# Shaping a minibinder for a DUF4286 family protein

How do you grip a surface that mixes greasy side chains with charges and exposed backbone? This site on a DUF4286 family protein from Myxococcia has all three, largely on loops and helices. Burying hydrocarbon is generally favorable, but polar groups that lose water need new partners.

The target's sequence is: MERGVMLVLSNATDASRLEEFNRWYDEIHVHEVLEVPGVVAATRYELDEDQMMPGDDGFGRRFLVVYELESEDLRSVRDAIRATSGQRSHSDLLELDPLPALAIFRRLGPRVEG

The starting binder, 63 residues long, is: DKEKIKKVAKILLIALDNGENAQPAVRRLRKEYGLSDDDYKILAKVAYYYMMPGPSIEDIISQ

Backbone model:
């Protein structure tokens, strides 16, 4: 069993419509992605106002979603996400300049608690 | 106009197939070909739908 995460950093196109962007994301988009076999959970975050360094933020993006992945083969999850993307809703509220940043990370070990 | 963006989009797709990161690639091509803001938005859509396939490249360009 392979485990990992898919991180997606993104923006809304219109600051006056952030609530609408977040509602689409929270109520529709994440659930559509969760339907893909191997995508088992999703947690959304917003860039905090206080960062470790001035001017160092979310790389130009204010929103993060972390999808937890679990599969015999994470490549099959990636392929399934891509193969079904055309079936998911799209929103003009998703900013493409800068583009959403996507990365898949394979889990190295068990969660460490403090 | 549309012929220019079609040419640049093909160059972008080759760059992505060769493993260039999408954001630097679209910014480089904007600068190299002097793209307008509107053409740059089209190019960004091409890069996005390369990662997350949906509408065809032809459909994106003909908007």
């Amino acid at each position: 069993m392979e485990r990992g995460v898919m991180l997606v950093l993104s923006n809304a196109t219109d600051a006056s419509r952030l609530e609408e962007f977040n509602r689409w994301y929270d109520e529709i988009h994440v659930h559509e992605v969760l339907e893909v076999p191997g995508v088992v959970a999703a947690t959304r975050y917003e860039l905090d106002e206080d960062q470790m360094m001035p001017g160092d933020d979310g790389f130009g993006r204010r929103f993060l979603v972390v999808y937890e992945l679990e599969s015999e083969d994470l490549r099959s999850v990636r392929d399934a996400i891509r193969a079904t993307s055309g079936q998911r809703s799209h929103s003009d509220l998703l900013e493409l300049d800068p583009l959403p940043a996507l990365a898949i990370f394979r889990r190295l070990g068990p969660r460490v608690e403090g | 106009d549309k012929e220019k963006i079609k040419k640049v989009a093909k160059i972008l797709l080759i760059a992505l197939d060769n493993g260039e990161n999408a954001q630097p690639a679209v910014r480089r091509l904007r600068k190299e070909y002097g793209l307008s803001d509107d053409d740059y938005k089209i190019l960004a859509k091409v890069a996005y739908y390369y990662m997350m396939p949906g509408p065809s490249i032809e459909d994106i360009i003909s908007q």

All structures and binding effects here are computed, not measured. Each mutant is made from the best binder so far, the incumbent, and compared with it.

## 1. Position 49

Tyr49, in the binder's third helix, grazes target His90. Is binding weaker or stronger with Tyr49 to Gln?

Weaker, by prediction, so tyrosine stays. No reliable pose emerges, and so faint an original contact does not explain the loss.

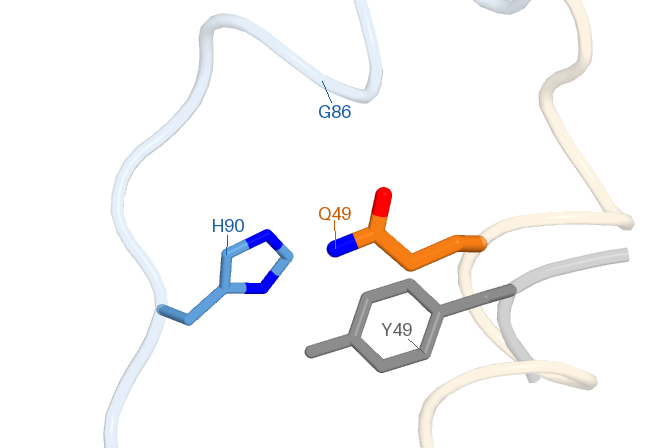
Tyr49 to Gln near target Gly86 and His90, with the old side chain gray, the new one orange and target residues blue. In every panel, a dashed line is a polar contact in that particular model; the text follows the consensus of the predictions, so the two can differ.

## 2. Position 44

Ala44, in the same helix, rests against target Leu96. Would the binder do better or worse after Ala44 to Ile?

Better, in the model, and this becomes the incumbent. Ile44 reaches target Leu96, Asp97 and Leu99. The extra hydrophobic coverage probably outweighs the contacts lost by binder Tyr40 and Lys45.

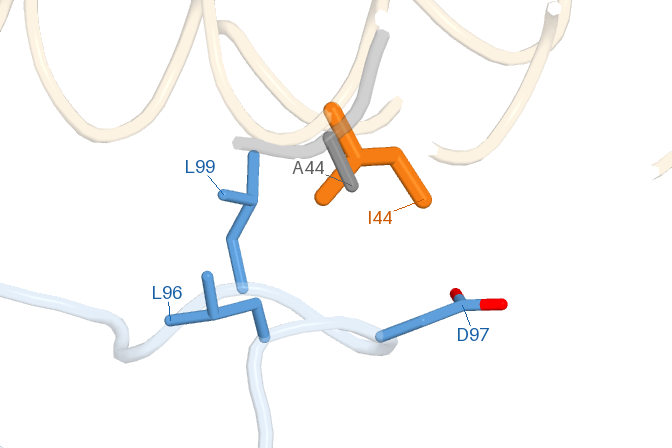
Ala44 to Ile beside target Leu96, Asp97 and Leu99.

## 3. Position 50

The backbone of third-helix Tyr50 hydrogen-bonds to target Arg82. Does Tyr50 to Trp improve binding?

No, predicted binding falls. Trp50 only brushes that arginine, and binder Ala47 leaves target Leu99. The bulkier ring may unsettle the helix's fit.

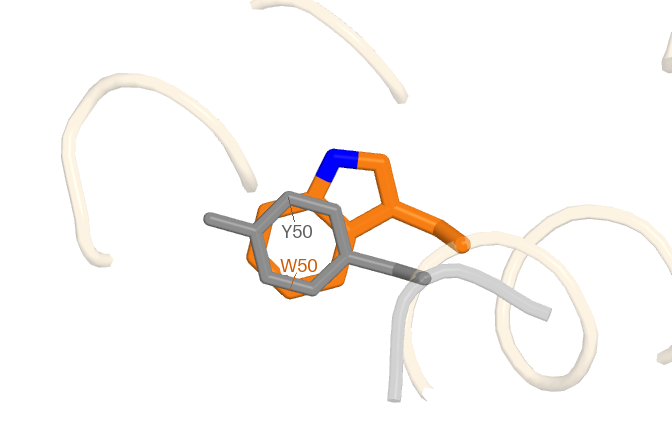
Tyr50 to Trp, with no target residue close enough to draw.

## 4. Positions 40, 44 and 53

Tyr40 grazes target Asp97, and Ile44 covers target Leu96, Asp97 and Leu99. Pro53, in the loop after the third helix, touches target Arg82 and makes backbone hydrogen bonds to target Ser85 and Gly86. Is binding weaker or stronger with Tyr40 to His, Ile44 to Thr and Pro53 to Val?

Much weaker, as computed, with no dependable pose. Threonine plausibly sacrifices hydrophobic coverage, but the three effects cannot be separated.

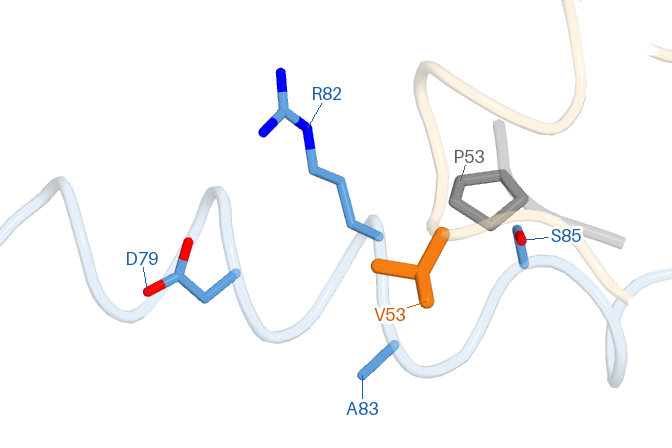
Pro53 to Val near target Asp79, Arg82, Ala83 and Ser85.

## 5. Positions 47, 52 and 53

Ala47 meets target Leu99, Met52 meets target Ser85, and Pro53 holds target Arg82, Ser85 and Gly86. Would binding be better or worse after Ala47 to Val, Met52 to Tyr and Pro53 to Met?

Far worse, the prediction says, and the mutant cannot be placed with confidence. Three larger side chains may crowd the interface.

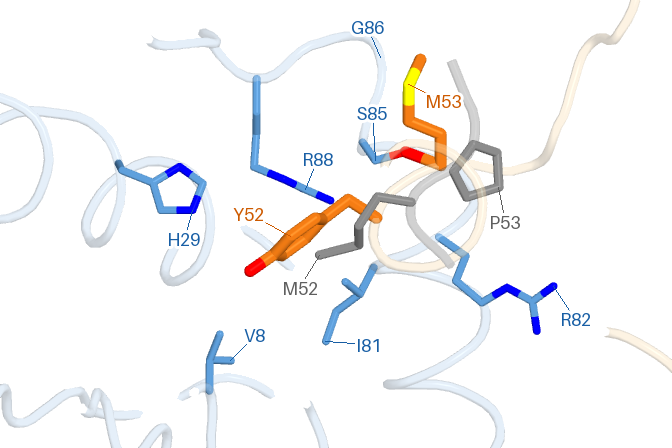
Met52 to Tyr and Pro53 to Met amid target residues including Ile81, Arg82 and Ser85.

## 6. Position 53

Pro53 still lies against target Arg82 and bonds to target Ser85 and Gly86. Does Pro53 to Ser alone help?

No, modelled binding is worse. Ser53 hydrogen-bonds to target Ser85, but proline's other contacts vanish. Binder Met51 gains target Leu99, while it and binder Ala47 and Met52 each lose a contact. In this setting, proline's rigidity may organize the loop.

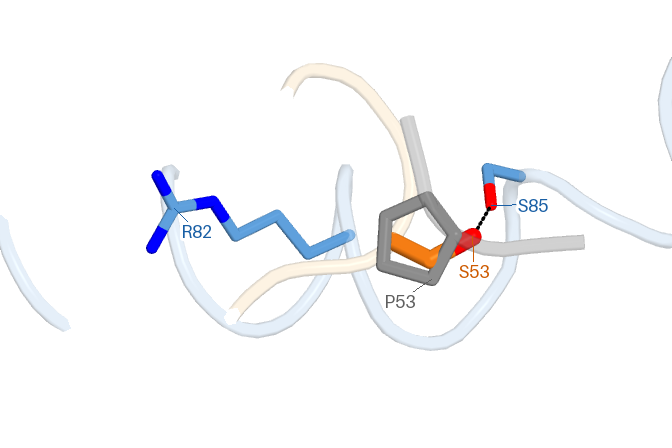
Pro53 to Ser beside target Arg82 and Ser85.

## 7. Positions 37, 51 and 53

Asp37 has no steady partner, Met51 touches target Leu102 and bonds through its backbone to target Arg82, and Pro53 sits as before. Is binding weaker or stronger with Asp37 to Lys, Met51 to Phe and Pro53 to Ser?

Much weaker, by prediction. The binder shifts, Phe51 and Ser53 engage target Arg88, and Lys37 stays unpaired. Lost contacts at binder Gln23, Tyr50 and Met52 may outweigh the gains.

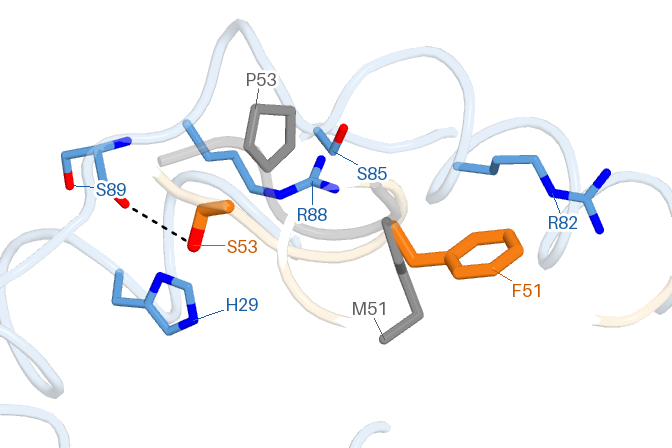
Pro53 to Ser and Met51 to Phe near target Arg82, Ser85 and Arg88, with the old binder laid onto the new pose.

## 8. Positions 44, 45 and 51

Ile44 covers target Leu96, Asp97 and Leu99, Lys45 grazes target Leu96, and Met51 contacts target Arg82 and Leu102. Would the binder do better or worse after Ile44 to Leu, Lys45 to Met and Met51 to Phe?

Better, as modelled, and all three carry forward. In a shifted pose, Leu44 keeps the same partners, Met45 lies against target His90 and Leu96, and Phe51 makes only glancing contacts. Binder Met52 moves onto target Met6 and Leu102. Broader hydrophobic burial is a likely reason, though no one mutation can claim it.

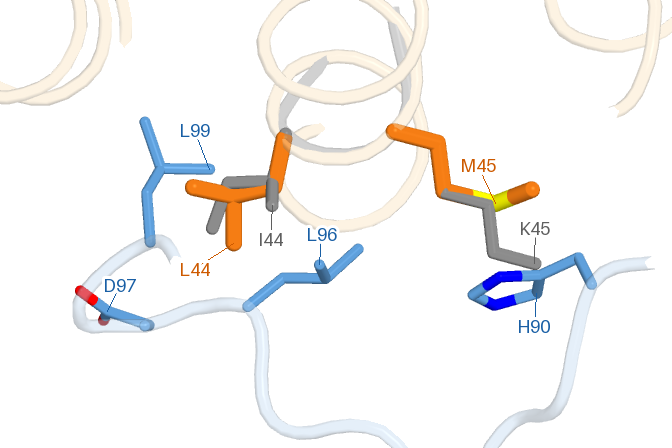
Ile44 to Leu and Lys45 to Met near target His90, Leu96, Asp97 and Leu99, with the old binder laid onto the new pose.

## 9. Positions 40, 49 and 53

Tyr40 brushes target Asp97, Tyr49 now hydrogen-bonds to target His90, and Pro53 touches target Val33, Ile81 and Thr84. Do Tyr40 to Lys, Tyr49 to Gln and Pro53 to Ser improve binding?

Yes, predicted binding rises, giving a new incumbent. Lys40 forms a salt bridge with target Asp97, Gln49's backbone bonds to target Ser85, and Ser53 meets target Arg88. Binder Met52 gains target Val33 and a backbone bond to that arginine. Two of these mutations fared worse alone, so either the charge pair compensates or the altered pose suits them.

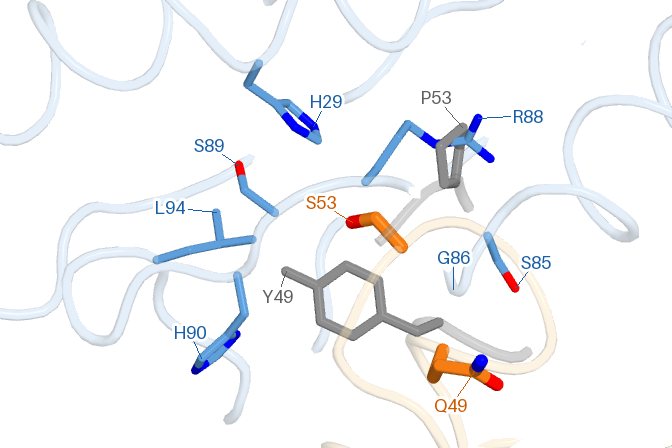
Pro53 to Ser and Tyr49 to Gln near target Ser85, Arg88 and His90.

## 10. Positions 48, 54 and 55

Third-helix Tyr48 nestles among target Leu94, Leu96, Leu99, Pro100 and Leu102. In the loop, Gly54 bonds backbone to backbone with target Ser85, and Pro55 touches target His90. Is binding weaker or stronger with Tyr48 to Ile, Gly54 to Asn and Pro55 to Arg?

Far weaker, as computed, with no trustworthy pose. Isoleucine may not span the ring's hydrophobic patch, though the loop mutations could equally be responsible.

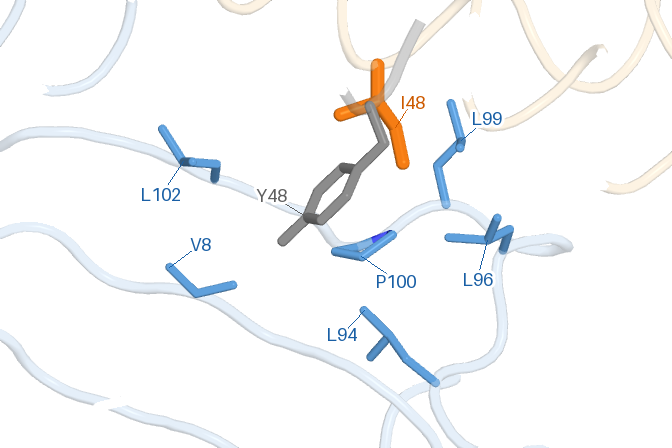
Tyr48 to Ile among target Val8, Leu94, Leu96, Leu99, Pro100 and Leu102.

## 11. Position 50

Tyr50 now only skims target Arg82 and Ser85. Would binding be better or worse after Tyr50 to His?

Neither: it is expected to be similar, and the incumbent stays. His50 skims the same residues, though binder Gln23 loses its packing against target Leu99. This ring probably contributes little.

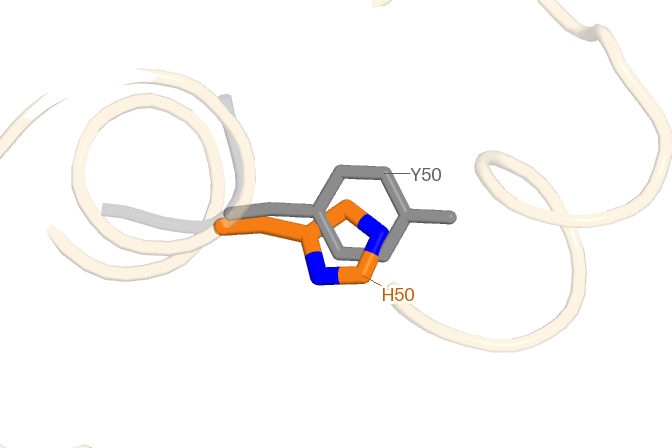
Tyr50 to His, with no target residue close enough to draw.

## 12. Positions 44, 45 and 52

Leu44 and Met45 together cover target His90, Leu96, Asp97 and Leu99, while Met52 contacts target Met6, Val33 and Arg88. Do Leu44 to Met, Met45 to Leu and Met52 to Gln help?

No, predicted binding drops sharply, and the pose is uncertain. A polar amide may be costly in methionine's greasy surroundings, but the two shape changes could matter too.

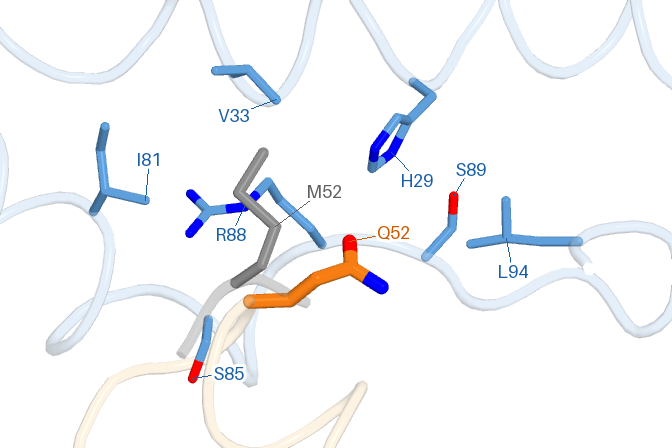
Met52 to Gln near target Val33, Ile81 and Arg88, with the mutant laid onto the earlier pose.

## 13. Positions 23, 44 and 49

Gln23, in the second helix, hydrogen-bonds to target Asp97 and the backbone of target Leu99. Leu44 touches that same loop, and Gln49 bonds to target Ser85. Is binding weaker or stronger with Gln23 to Asn, Leu44 to Met and Gln49 to Met?

Much weaker, in the model. The pose shifts, Asn23 loses steady contact, Met44 merely grazes target Leu99, and binder Lys40's salt bridge breaks. New contacts, including Met49 against target His90 and Leu96, apparently cannot compensate. Asparagine may be too short to reach.

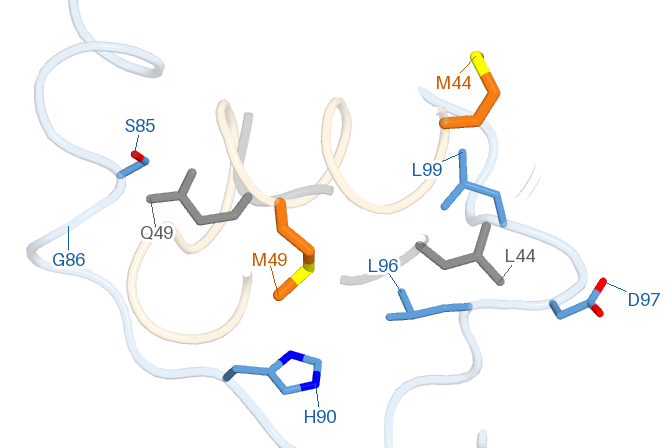
Gln49 to Met and Leu44 to Met near target Ser85, His90, Leu96 and Leu99.

## 14. Position 57

Ile57, in the fourth helix, makes no lasting target contact. Would binding be better or worse after Ile57 to Thr?

Neither, by prediction, so isoleucine stays. Thr57 also lacks a partner, which probably explains the indifference.

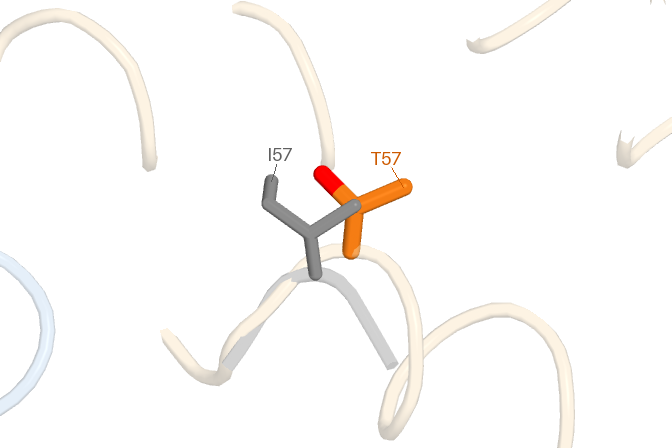
Ile57 to Thr, with no target residue close enough to draw.

## 15. Position 54

Gly54 shares a backbone hydrogen bond with target Ser85. Does Gly54 to Glu improve binding?

No, computed binding is far worse, with no reliable pose. Glycine permits close approaches and unusual backbone angles, and this loop may need either.

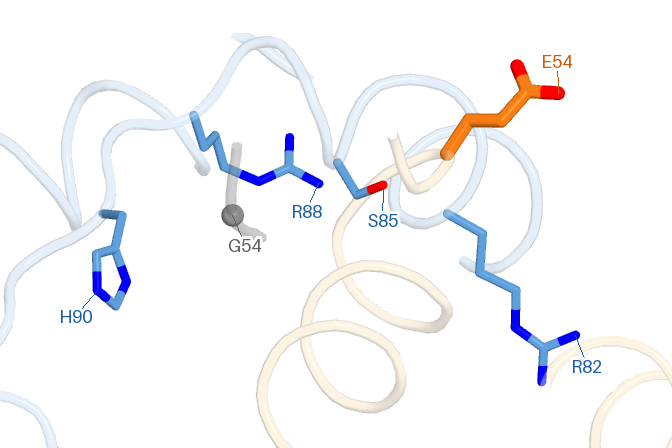
Gly54 to Glu near target Arg82, Ser85, Arg88 and His90, with the mutant laid onto the earlier pose.

## 16. Positions 47, 52 and 53

Ala47 grazes target Leu99, Met52 contacts target Met6, Val33 and Arg88, and Ser53 touches that arginine. Is binding weaker or stronger with Ala47 to Asn, Met52 to Phe and Ser53 to Asp?

Much weaker, as predicted, and no convincing pose appears. Aspartate could in principle pair with arginine, but a rigid ring at 52 or polarity at 47 may spoil the fit.

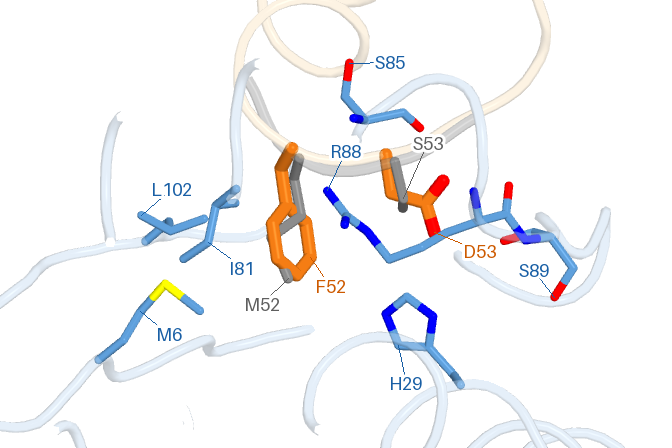
Met52 to Phe and Ser53 to Asp near target Met6, Arg88 and Leu102.

## 17. Positions 22 and 49

Second-helix Ala22 brushes target Leu99, and Gln49's backbone bonds to target Ser85. Would binding be better or worse after Ala22 to Pro and Gln49 to His?

Better, in the model, and both are kept. Pro22 presses against target Leu99, while His49 retains the backbone bond and adds packing and a side-chain hydrogen bond to target Ser85. Binder Ser53 now hydrogen-bonds to target Arg88. Either mutation, or both, may tighten the fit.

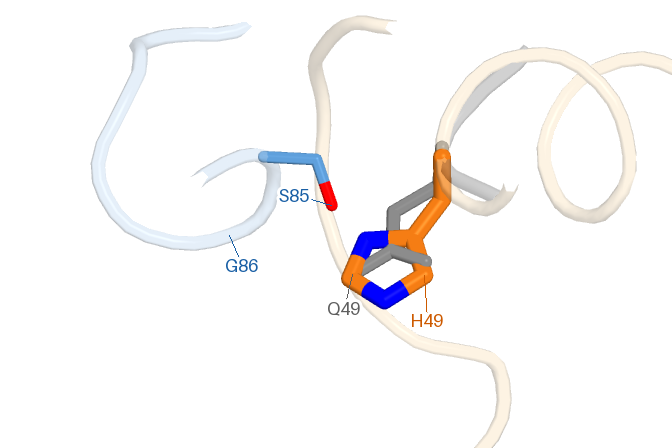
Gln49 to His beside target Ser85 and Gly86.

## What this target wants

This last incumbent is the overall best, predicted to bind far better than the start. Its sequence is: DKEKIKKVAKILLIALDNGENPQPAVRRLRKEYGLSDDDKKILLMVAYHYFMSGPSIEDIISQ

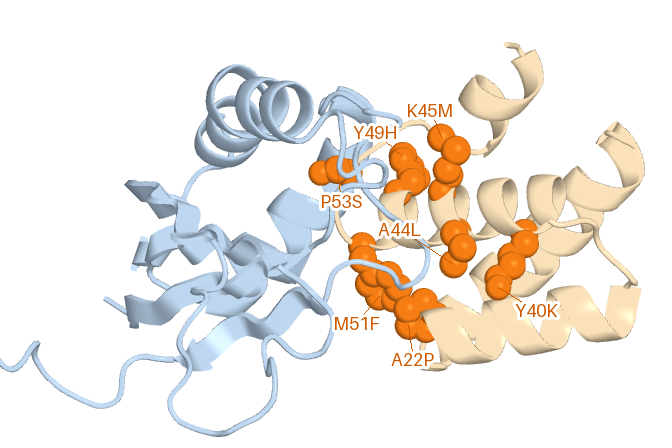
The final complex, with the target pale blue, the binder pale orange and side chains that differ from the start as orange spheres.

The predictions favor a hydrophobic face over the target loop from Leu94 to Pro100: aromatic Tyr48, aliphatic Leu44 and flexible Met45, with Pro22 alongside. Polar partners complete it, with Lys40 pairing with target Asp97 and Gln23's long amide reaching both that aspartate and the loop's backbone.

Around target Ser85 and Arg88, they favor hydrogen bonds from His49, Ser53 and the binder's loop backbone, with glycine at 54. Met52 supplies a pliable hydrophobic chain for target Met6, Val33 and Leu102, while Phe51 and Pro55 rest on target Arg82 and His90, respectively.

They disfavor glutamate at 54 and tryptophan at 50. Less certainly, because these mutations came in groups, they discourage shortening Gln23, removing Tyr48's ring, replacing Met52 or enlarging Ala47. Positions 49 and 53 are best judged together with the rest of the interface, since mutations that lower predicted binding alone can belong to a better combination.